# Substitutions in a minibinder against a Lactobacillaceae thioredoxin family protein

The site on this thioredoxin family protein from Lactobacillaceae posed a problem of mixed chemistry. A nonpolar patch of methionine, valine and alanine lay beside loops offering hydroxyl and backbone groups, followed by a cysteine, a proline and two lysines. A 91-residue helical minibinder had to meet all of these with one face. All structures and binding outcomes described here were computed predictions, not measurements.

Target sequence: MNVINDKDIIVLGTGCPKCKKLSDNVQKVINDNNLKQSFTYLTDSVLMANLGIMSSPALIIHGNTVSTGKLLTSKEIVKLFQQNNIL

Starting binder sequence: PSLVMRFQLIFVHLSSITSRVNDFIENSKSLSTREKKELLEIFRGILILIFRILKRLAGNSPELQRMVDEQFRARMQDVREAVEEVERANQ

Predicted complex (target, then binder):
Amino acid sequence: MNVINDKDIIVLGTGCPKCKKLSDNVQKVINDNNLKQSFTYLTDSVLMANLGIMSSPALIIHGNTVSTGKLLTSKEIVKLFQQNNIL
Amino acid sequence: PSLVMRFQLIFVHLSSITSRVNDFIENSKSLSTREKKELLEIFRGILILIFRILKRLAGNSPELQRMVDEQFRARMQDVREAVEEVERANQ
């Protein structure tokens, strides 16, 4: 299954409060920077386990897991986007 | 599903449950700061007992023992962060 390559940016989680807050922060960074990259929030604990992701939520950029288990601030997300060629 | 996969799935759900319990306590409007910290300490104790069970279930597998230890530290850090947030919000 290669769903993690379907979007430029994915928040993968379990629907928990950290997951929702992270998704909101990612969306805000996208909007504030007028980014054209595709983004989605997925809830799928089996996919997380299959990927070896054991803390929710995960941020996935271009199919690579760049953060797990953290509620990233907008500033932290910007830094990850810069490191991963989105900004 | 393999035994490793079963542990991985449990850890995903423990991460989710920990976030939900922490959030519920942190955002309670009826609890004082002291009461929130007391409930977080009780929850920390419950997590310790859960991980004691998982350590037993991991048996003699060094891989599973390492996973359990890593996840235990991660869940303890989640509770510590919740306590810090409760203290910060009291400012």

The binder laid helix 1 across the site, while helix 3 reached the target's Met54, Ser55 and Lys18. Each mutant was made from the best design so far, called the parent, and compared with it.

Mutant 1. R20H replaced a helix 1 arginine that hydrogen-bonded to the backbone of target Thr14 and rested against Cys16. The predicted change in binding was an increase, and the substitution was carried forward. His20 gave up the hydrogen bond but lay against both Cys16 and Pro17. A compact ring probably suited this small nonpolar surface better than a long, flexible cation did.

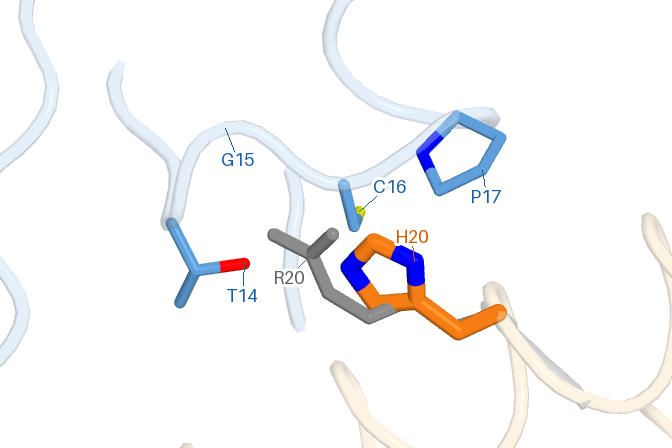
R20H beside target Thr14, Cys16 and Pro17, with the old side chain in gray, the new one in orange and target residues in blue. These views use one predicted model apiece and draw its polar contacts as dashes; a bond that most other predictions lack is treated as absent in the text.

Mutant 2. L9F/V12S changed two helix 1 residues: Leu9 touched target Val46 and Ala49, and Val12 sat among Ser45, Met48 and Met54. Against the parent, the mutant was predicted to bind far more weakly. It could not be placed reliably on the target, so its contacts were unknown. Serine may have left the nonpolar patch poorly covered, or phenylalanine may have been too bulky, but the two effects were not separated.

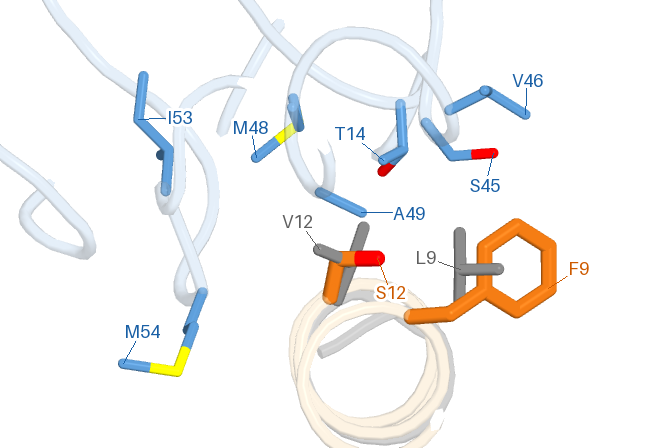
L9F/V12S with target Ser45, Val46, Met48, Ala49 and Met54.

Mutant 3. L9I exchanged the leucine lying on target Val46 and Ala49 for its isomer. The computed outcome was a binder likely looser than the parent. Ile9 only grazed Ala49 and no longer reached Val46, although binder Met5 gained contact with target Asn50. Since the two side chains are similarly hydrophobic, shape was the likely cause: leucine branches farther from the backbone and apparently spanned the gap better.

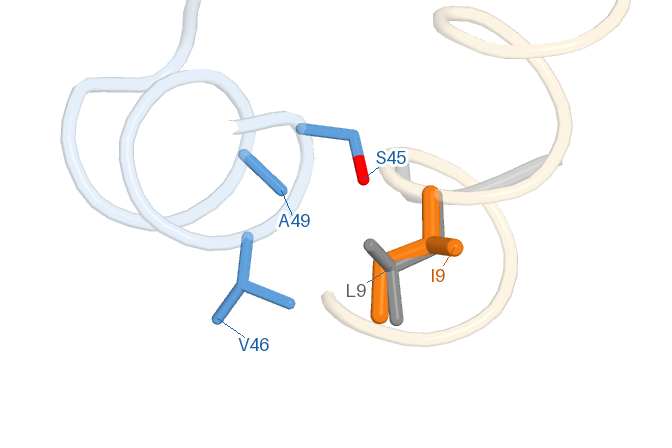
L9I opposite target Ser45, Val46 and Ala49.

Mutant 4. S15D/Q71H altered two residues facing one target loop. Ser15 in helix 1 touched target Ser55 and hydrogen-bonded to the Ser56 backbone, while Gln71 in helix 3 touched Met54 and hydrogen-bonded to Ser55. Predicted binding showed a large decrease. Asp15 added a hydrogen bond to Ser56, and His71 stayed on Met54 but lost the bond to Ser55. Binder Gln8, Phe11 and Val12 all lost contact with Met54, despite new contacts elsewhere for Met5, Val12 and Glu70. Disturbed packing around the methionine probably outweighed the gains, though neither substitution could be singled out.

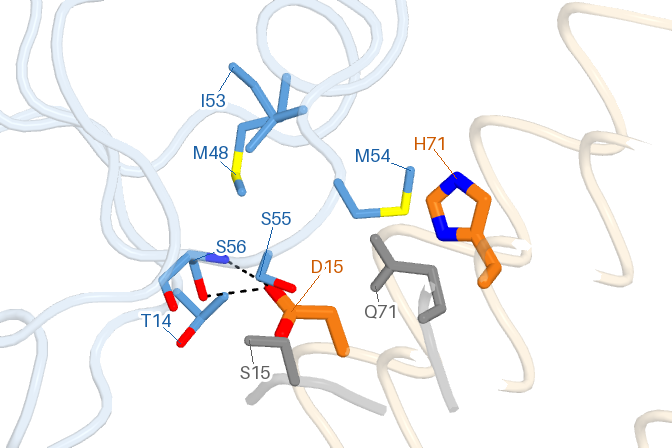
S15D/Q71H around target Met54, Ser55 and Ser56.

Mutant 5. V12I/S19T added a carbon at each of two helix 1 positions. Val12 contacted target Ser45, Met48 and Met54, and Ser19 touched Cys16 and hydrogen-bonded to the Lys18 backbone. Compared with the parent, the mutant was expected to bind much more weakly. Ile12 additionally reached Ala49 and Ile53, and Thr19 touched Cys16, Pro17 and Lys18 without the hydrogen bond. Binder Leu9 came off target Val46, suggesting that extra bulk had shifted a closely seated helix.

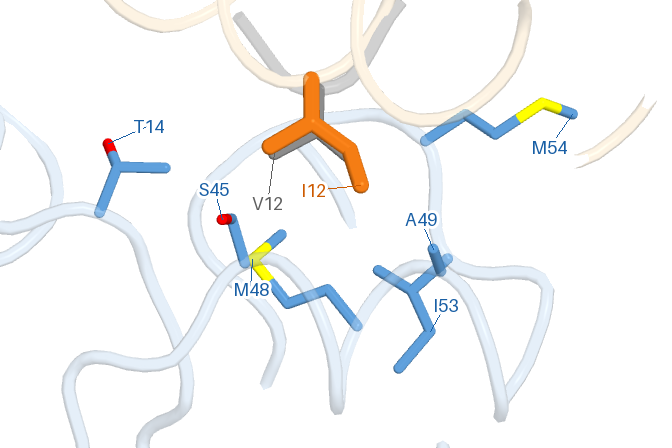
V12I among target Ser45, Met48, Ala49, Ile53 and Met54.

Mutant 6. E81Q neutralized a helix 3 glutamate that only brushed target Lys18. The modelled result was a binder probably looser than the parent. Gln81 made no lasting contact with the target. Opposite charges attract without close packing, so the glutamate may have contributed more than its slight contact suggested.

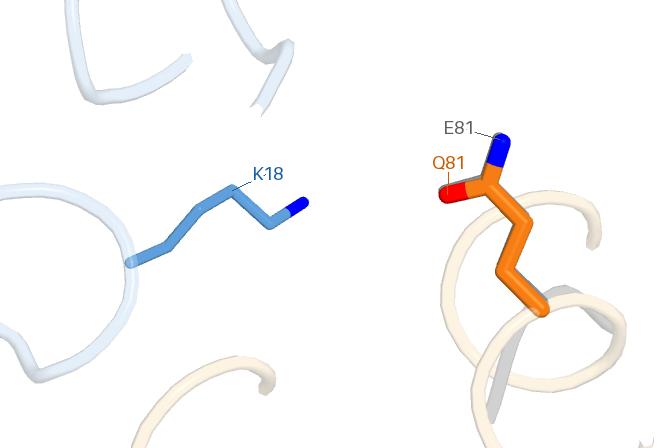
E81Q near target Lys18.

Mutant 7. Q8R replaced a helix 1 glutamine that lay against target Ala49 and Met54. Predicted binding increased, and Arg8 joined His20 in the parent. The arginine kept both contacts, reached Gly52 and hydrogen-bonded to the Ala49 backbone, while binder Met5 gained contact with target Asn50. Its long stem could plausibly cover nonpolar surface while its guanidinium group met a carbonyl near the end of the target helix.

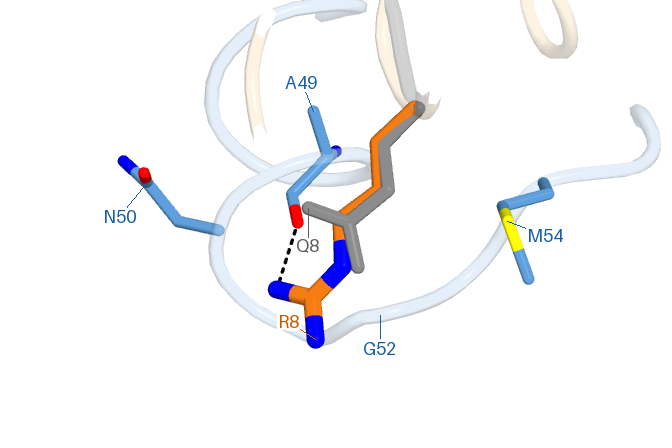
Q8R with target Ala49, Asn50, Gly52 and Met54.

Mutant 8. H13E put an acid in place of a helix 1 histidine that skimmed target Ser45. Mutant and parent were predicted to bind about equally, and the parent was retained. Glu13 formed a hydrogen bond to Ser45. At the edge of an interface, such a bond may do little more than replace those made with water.

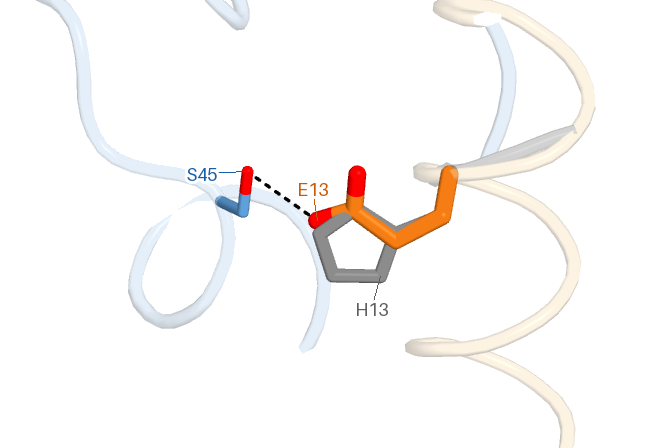
H13E beside target Ser45.

Mutant 9. R8K/H20S changed both newly adopted residues. Arg8 hydrogen-bonded to the backbone of target Ala49 and touched Ala49, Gly52 and Met54, while His20 covered Cys16 and Pro17. The prediction was a binder likely looser than the parent. Lys8 kept the charge but lost the hydrogen bond and the Gly52 contact, and Ser20 managed only a glancing touch on Pro17. Either loss could have explained the result.

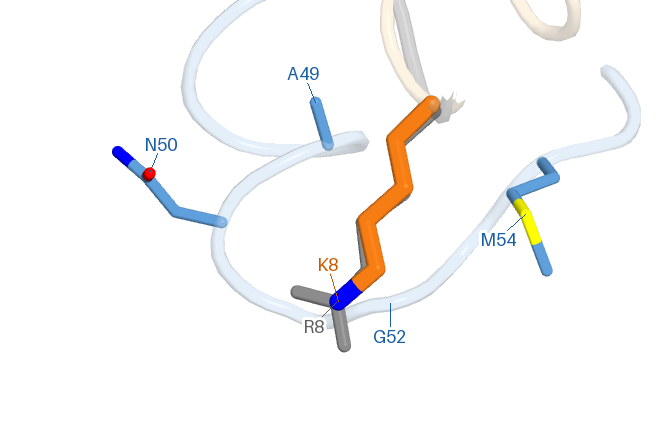
R8K with target Ala49, Asn50, Gly52 and Met54.

Mutant 10. S19W placed tryptophan where the helix 1 serine touched target Cys16 and hydrogen-bonded to the Lys18 backbone. The computed change in binding was a large decrease. Trp19 contacted Cys16 and Lys18 without that bond, and two salt bridges disappeared: binder Asp23 to target Lys21, and binder Asp78 to target Lys18. The indole probably acted as a wedge that held these charged pairs apart.

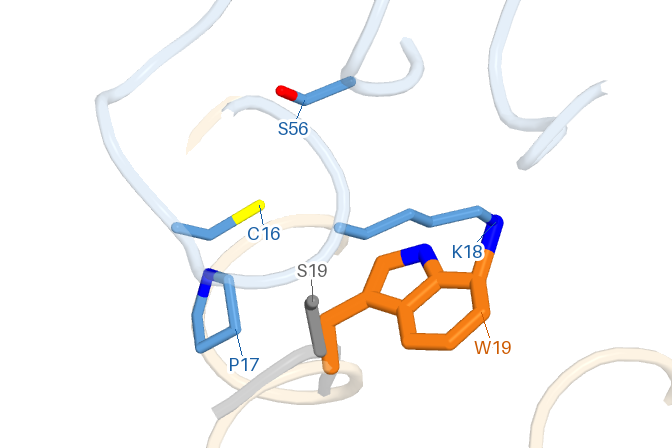
S19W beside target Cys16, Pro17, Lys18 and Ser56.

Mutant 11. Q71Y/E81Q changed helix 3, where Gln71 touched target Met54 and hydrogen-bonded to Ser55, and Glu81 lay just within reach of Lys18. Relative to the parent, the mutant was predicted to bind far more weakly. Neither new residue held a stable contact, and binder Arg8 lost its contact with Met54. E81Q alone had cost less in an earlier parent, so the tyrosine probably added a penalty by fitting poorly against the loop.

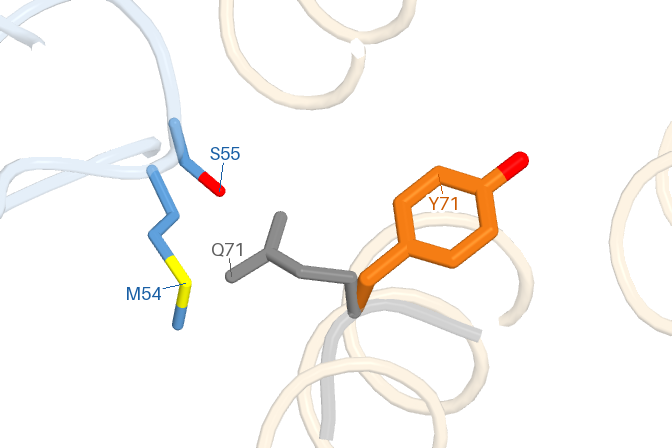
Q71Y near target Met54 and Ser55.

Mutant 12. E81R reversed the charge of the helix 3 glutamate at the fringe of target Lys18. The computed outcome was a binder likely looser than the parent. Arg81 made only faint contact with target Gly69 and Lys70. Both a neutral and a positive replacement had now fared worse, consistent with a benefit from negative charge near these lysines.

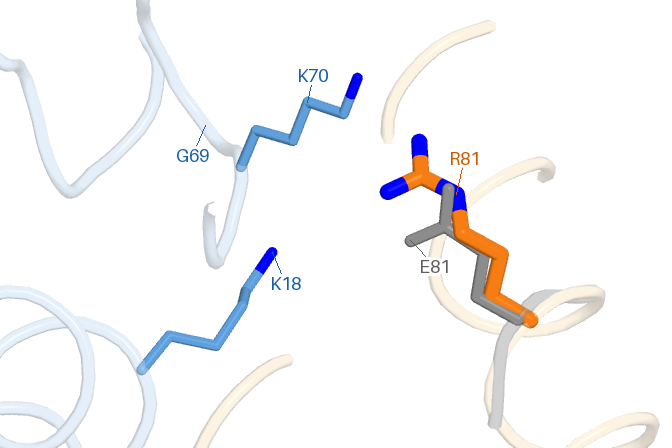
E81R with target Lys18, Gly69 and Lys70.

Mutant 13. D78F replaced the helix 3 aspartate that formed a salt bridge with target Lys18. Predicted binding fell steeply. Phe78 lay against the lysine, but this contact was apparently a poor exchange for a negative partner to its ammonium group.

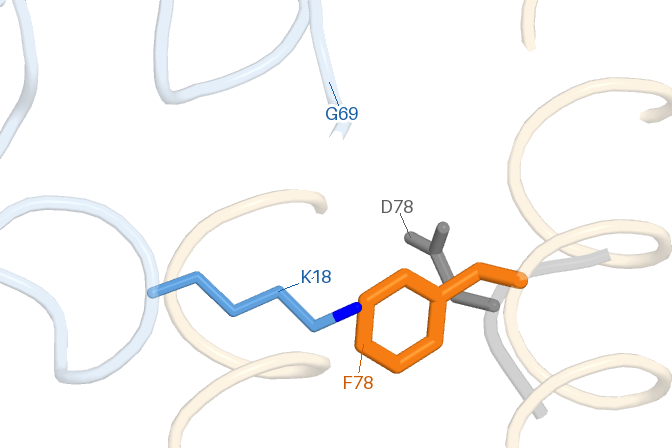
D78F beside target Lys18 and Gly69.

Mutant 14. E70R reversed the charge of a helix 3 glutamate that grazed target Met54. Set against the parent, the mutant was expected to bind about the same, and it was not adopted. Arg70 had no persistent contact with the target. With no charged target partner in contact, the sign of the charge here seemed to matter little.

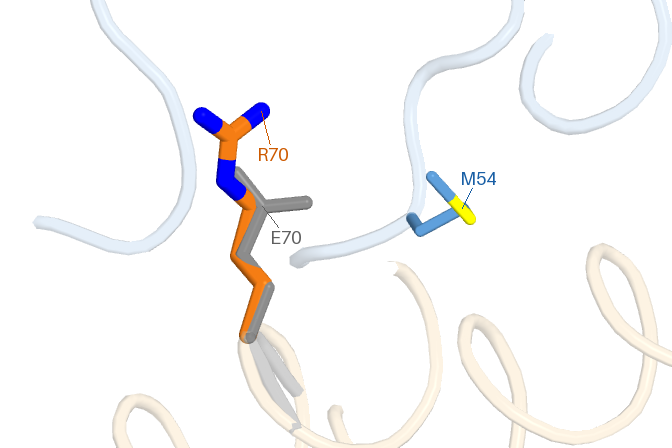
E70R near target Met54.

Mutant 15. E38R/F72H changed Glu38 in helix 2 and Phe72 in helix 3, neither of which was in regular contact with the target. The modelled result was a binder likely tighter than the parent, and both substitutions were carried forward. Arg38 and His72 also stayed off the target, so the contacts did not explain the gain. An effect on the binder's own packing or charge was possible, but neither substitution was tested alone.

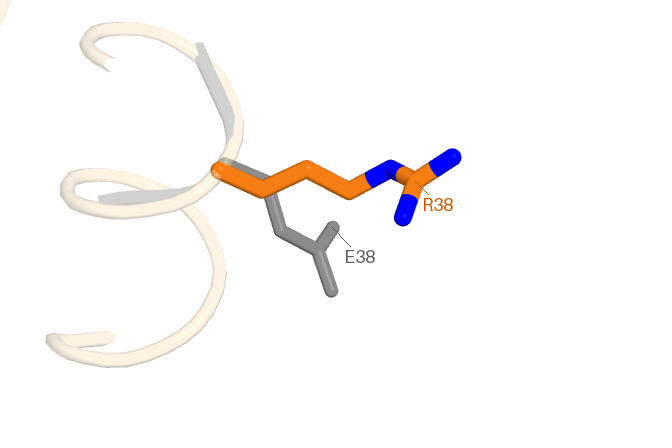
E38R on the binder, with no target residue close enough to be drawn.

Mutant 16. S19T added a methyl group to the helix 1 serine that touched target Cys16 and hydrogen-bonded to the Lys18 backbone. The predicted change in binding was a decrease. As in mutant 5, Thr19 touched Cys16, Pro17 and Lys18 but lacked the hydrogen bond, and this time binder Val12 lost contact with target Met54. The branch probably kept the hydroxyl from taking up serine's position. The larger loss with V12I/S19T suggested that Ile12 had carried its own cost, although the parents differed.

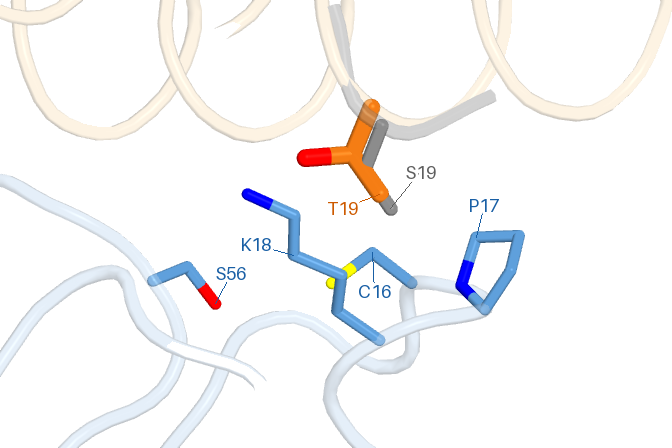
S19T beside target Cys16, Pro17, Lys18 and Ser56.

Mutant 17. D78Y put tyrosine in place of the helix 3 aspartate paired with target Lys18. Versus the parent, the mutant was computed to bind much more weakly. Tyr78 touched Lys18 and Gly69 and hydrogen-bonded to the Ser56 backbone, while binder Glu81 took up a salt bridge with Lys18. Together with D78F, this suggested that position 78 needed a small acid, and that a bridge from farther along the helix could not compensate.

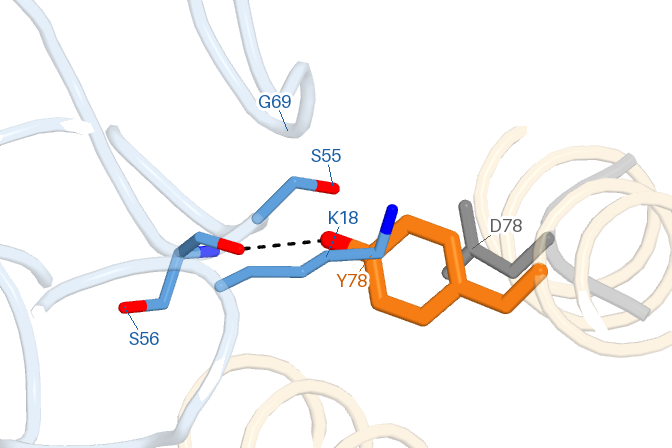
D78Y with target Lys18, Ser55, Ser56 and Gly69.

Mutant 18. F11L shrank a helix 1 residue that rested on target Met54. The prediction was a binder likely on par with the parent, which was retained. Leu11 kept the Met54 contact, and binder Val12 gained one with target Ala49. Nonpolar cover seemed sufficient here, with or without an aromatic ring.

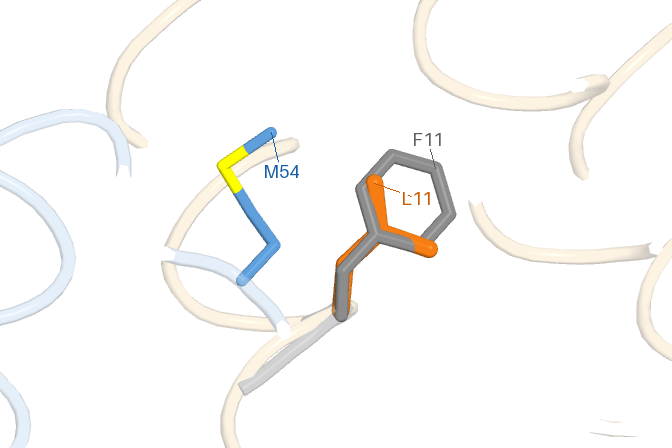
F11L against target Met54.

The best design was mutant 15, which carried Q8R/R20H/E38R/F72H. It was predicted to bind far better than the starting design, and its interface was modelled with confidence.

Final binder sequence: PSLVMRFRLIFVHLSSITSHVNDFIENSKSLSTREKKRLLEIFRGILILIFRILKRLAGNSPELQRMVDEQHRARMQDVREAVEEVERANQ

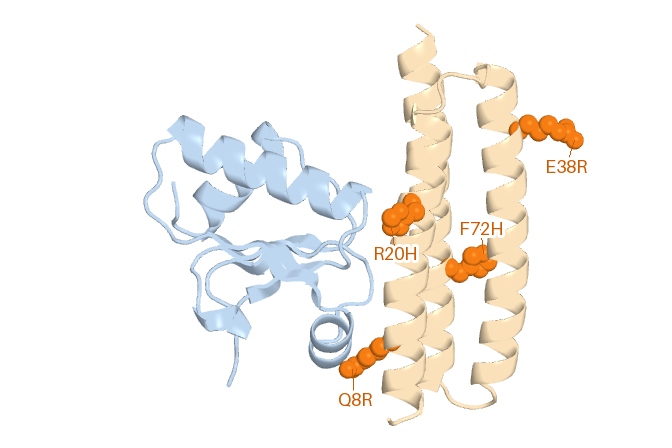
The final complex, with the target in pale blue, the binder in pale orange and the side chains of Q8R/R20H/E38R/F72H as orange spheres.

Over the target's nonpolar patch, the predictions favored closely fitted side chains on helix 1: leucine at binder position 9 against Val46 and Ala49, valine at 12 against Met48 and Met54, and phenylalanine or leucine at 11 against Met54. They preferred arginine at 8, which bonded to the target's Ala49 backbone, and histidine at 20, which covered Cys16 and Pro17. At 19 they favored serine, small enough to bond to the target's Lys18 backbone. Binder Ser15 and Gln71 also appeared worth keeping, though they were changed only in double mutants.

Near target Lys18, the predictions favored acids on helix 3, above all Asp78, supported by Glu81. Binder Met5, Ser16, Asp23, Met67 and Arg75 completed the interface but were never varied, while positions 13 and 70 tolerated the substitutions tried. The predictions argued against added bulk at 19 and probably 12, isoleucine at 9, aromatic rings at 78 and loss of negative charge at 81. Extra contacts did not improve predicted binding when they came at the expense of the Ser19 hydrogen bond, the Asp78 salt bridge or the packing around target Met54.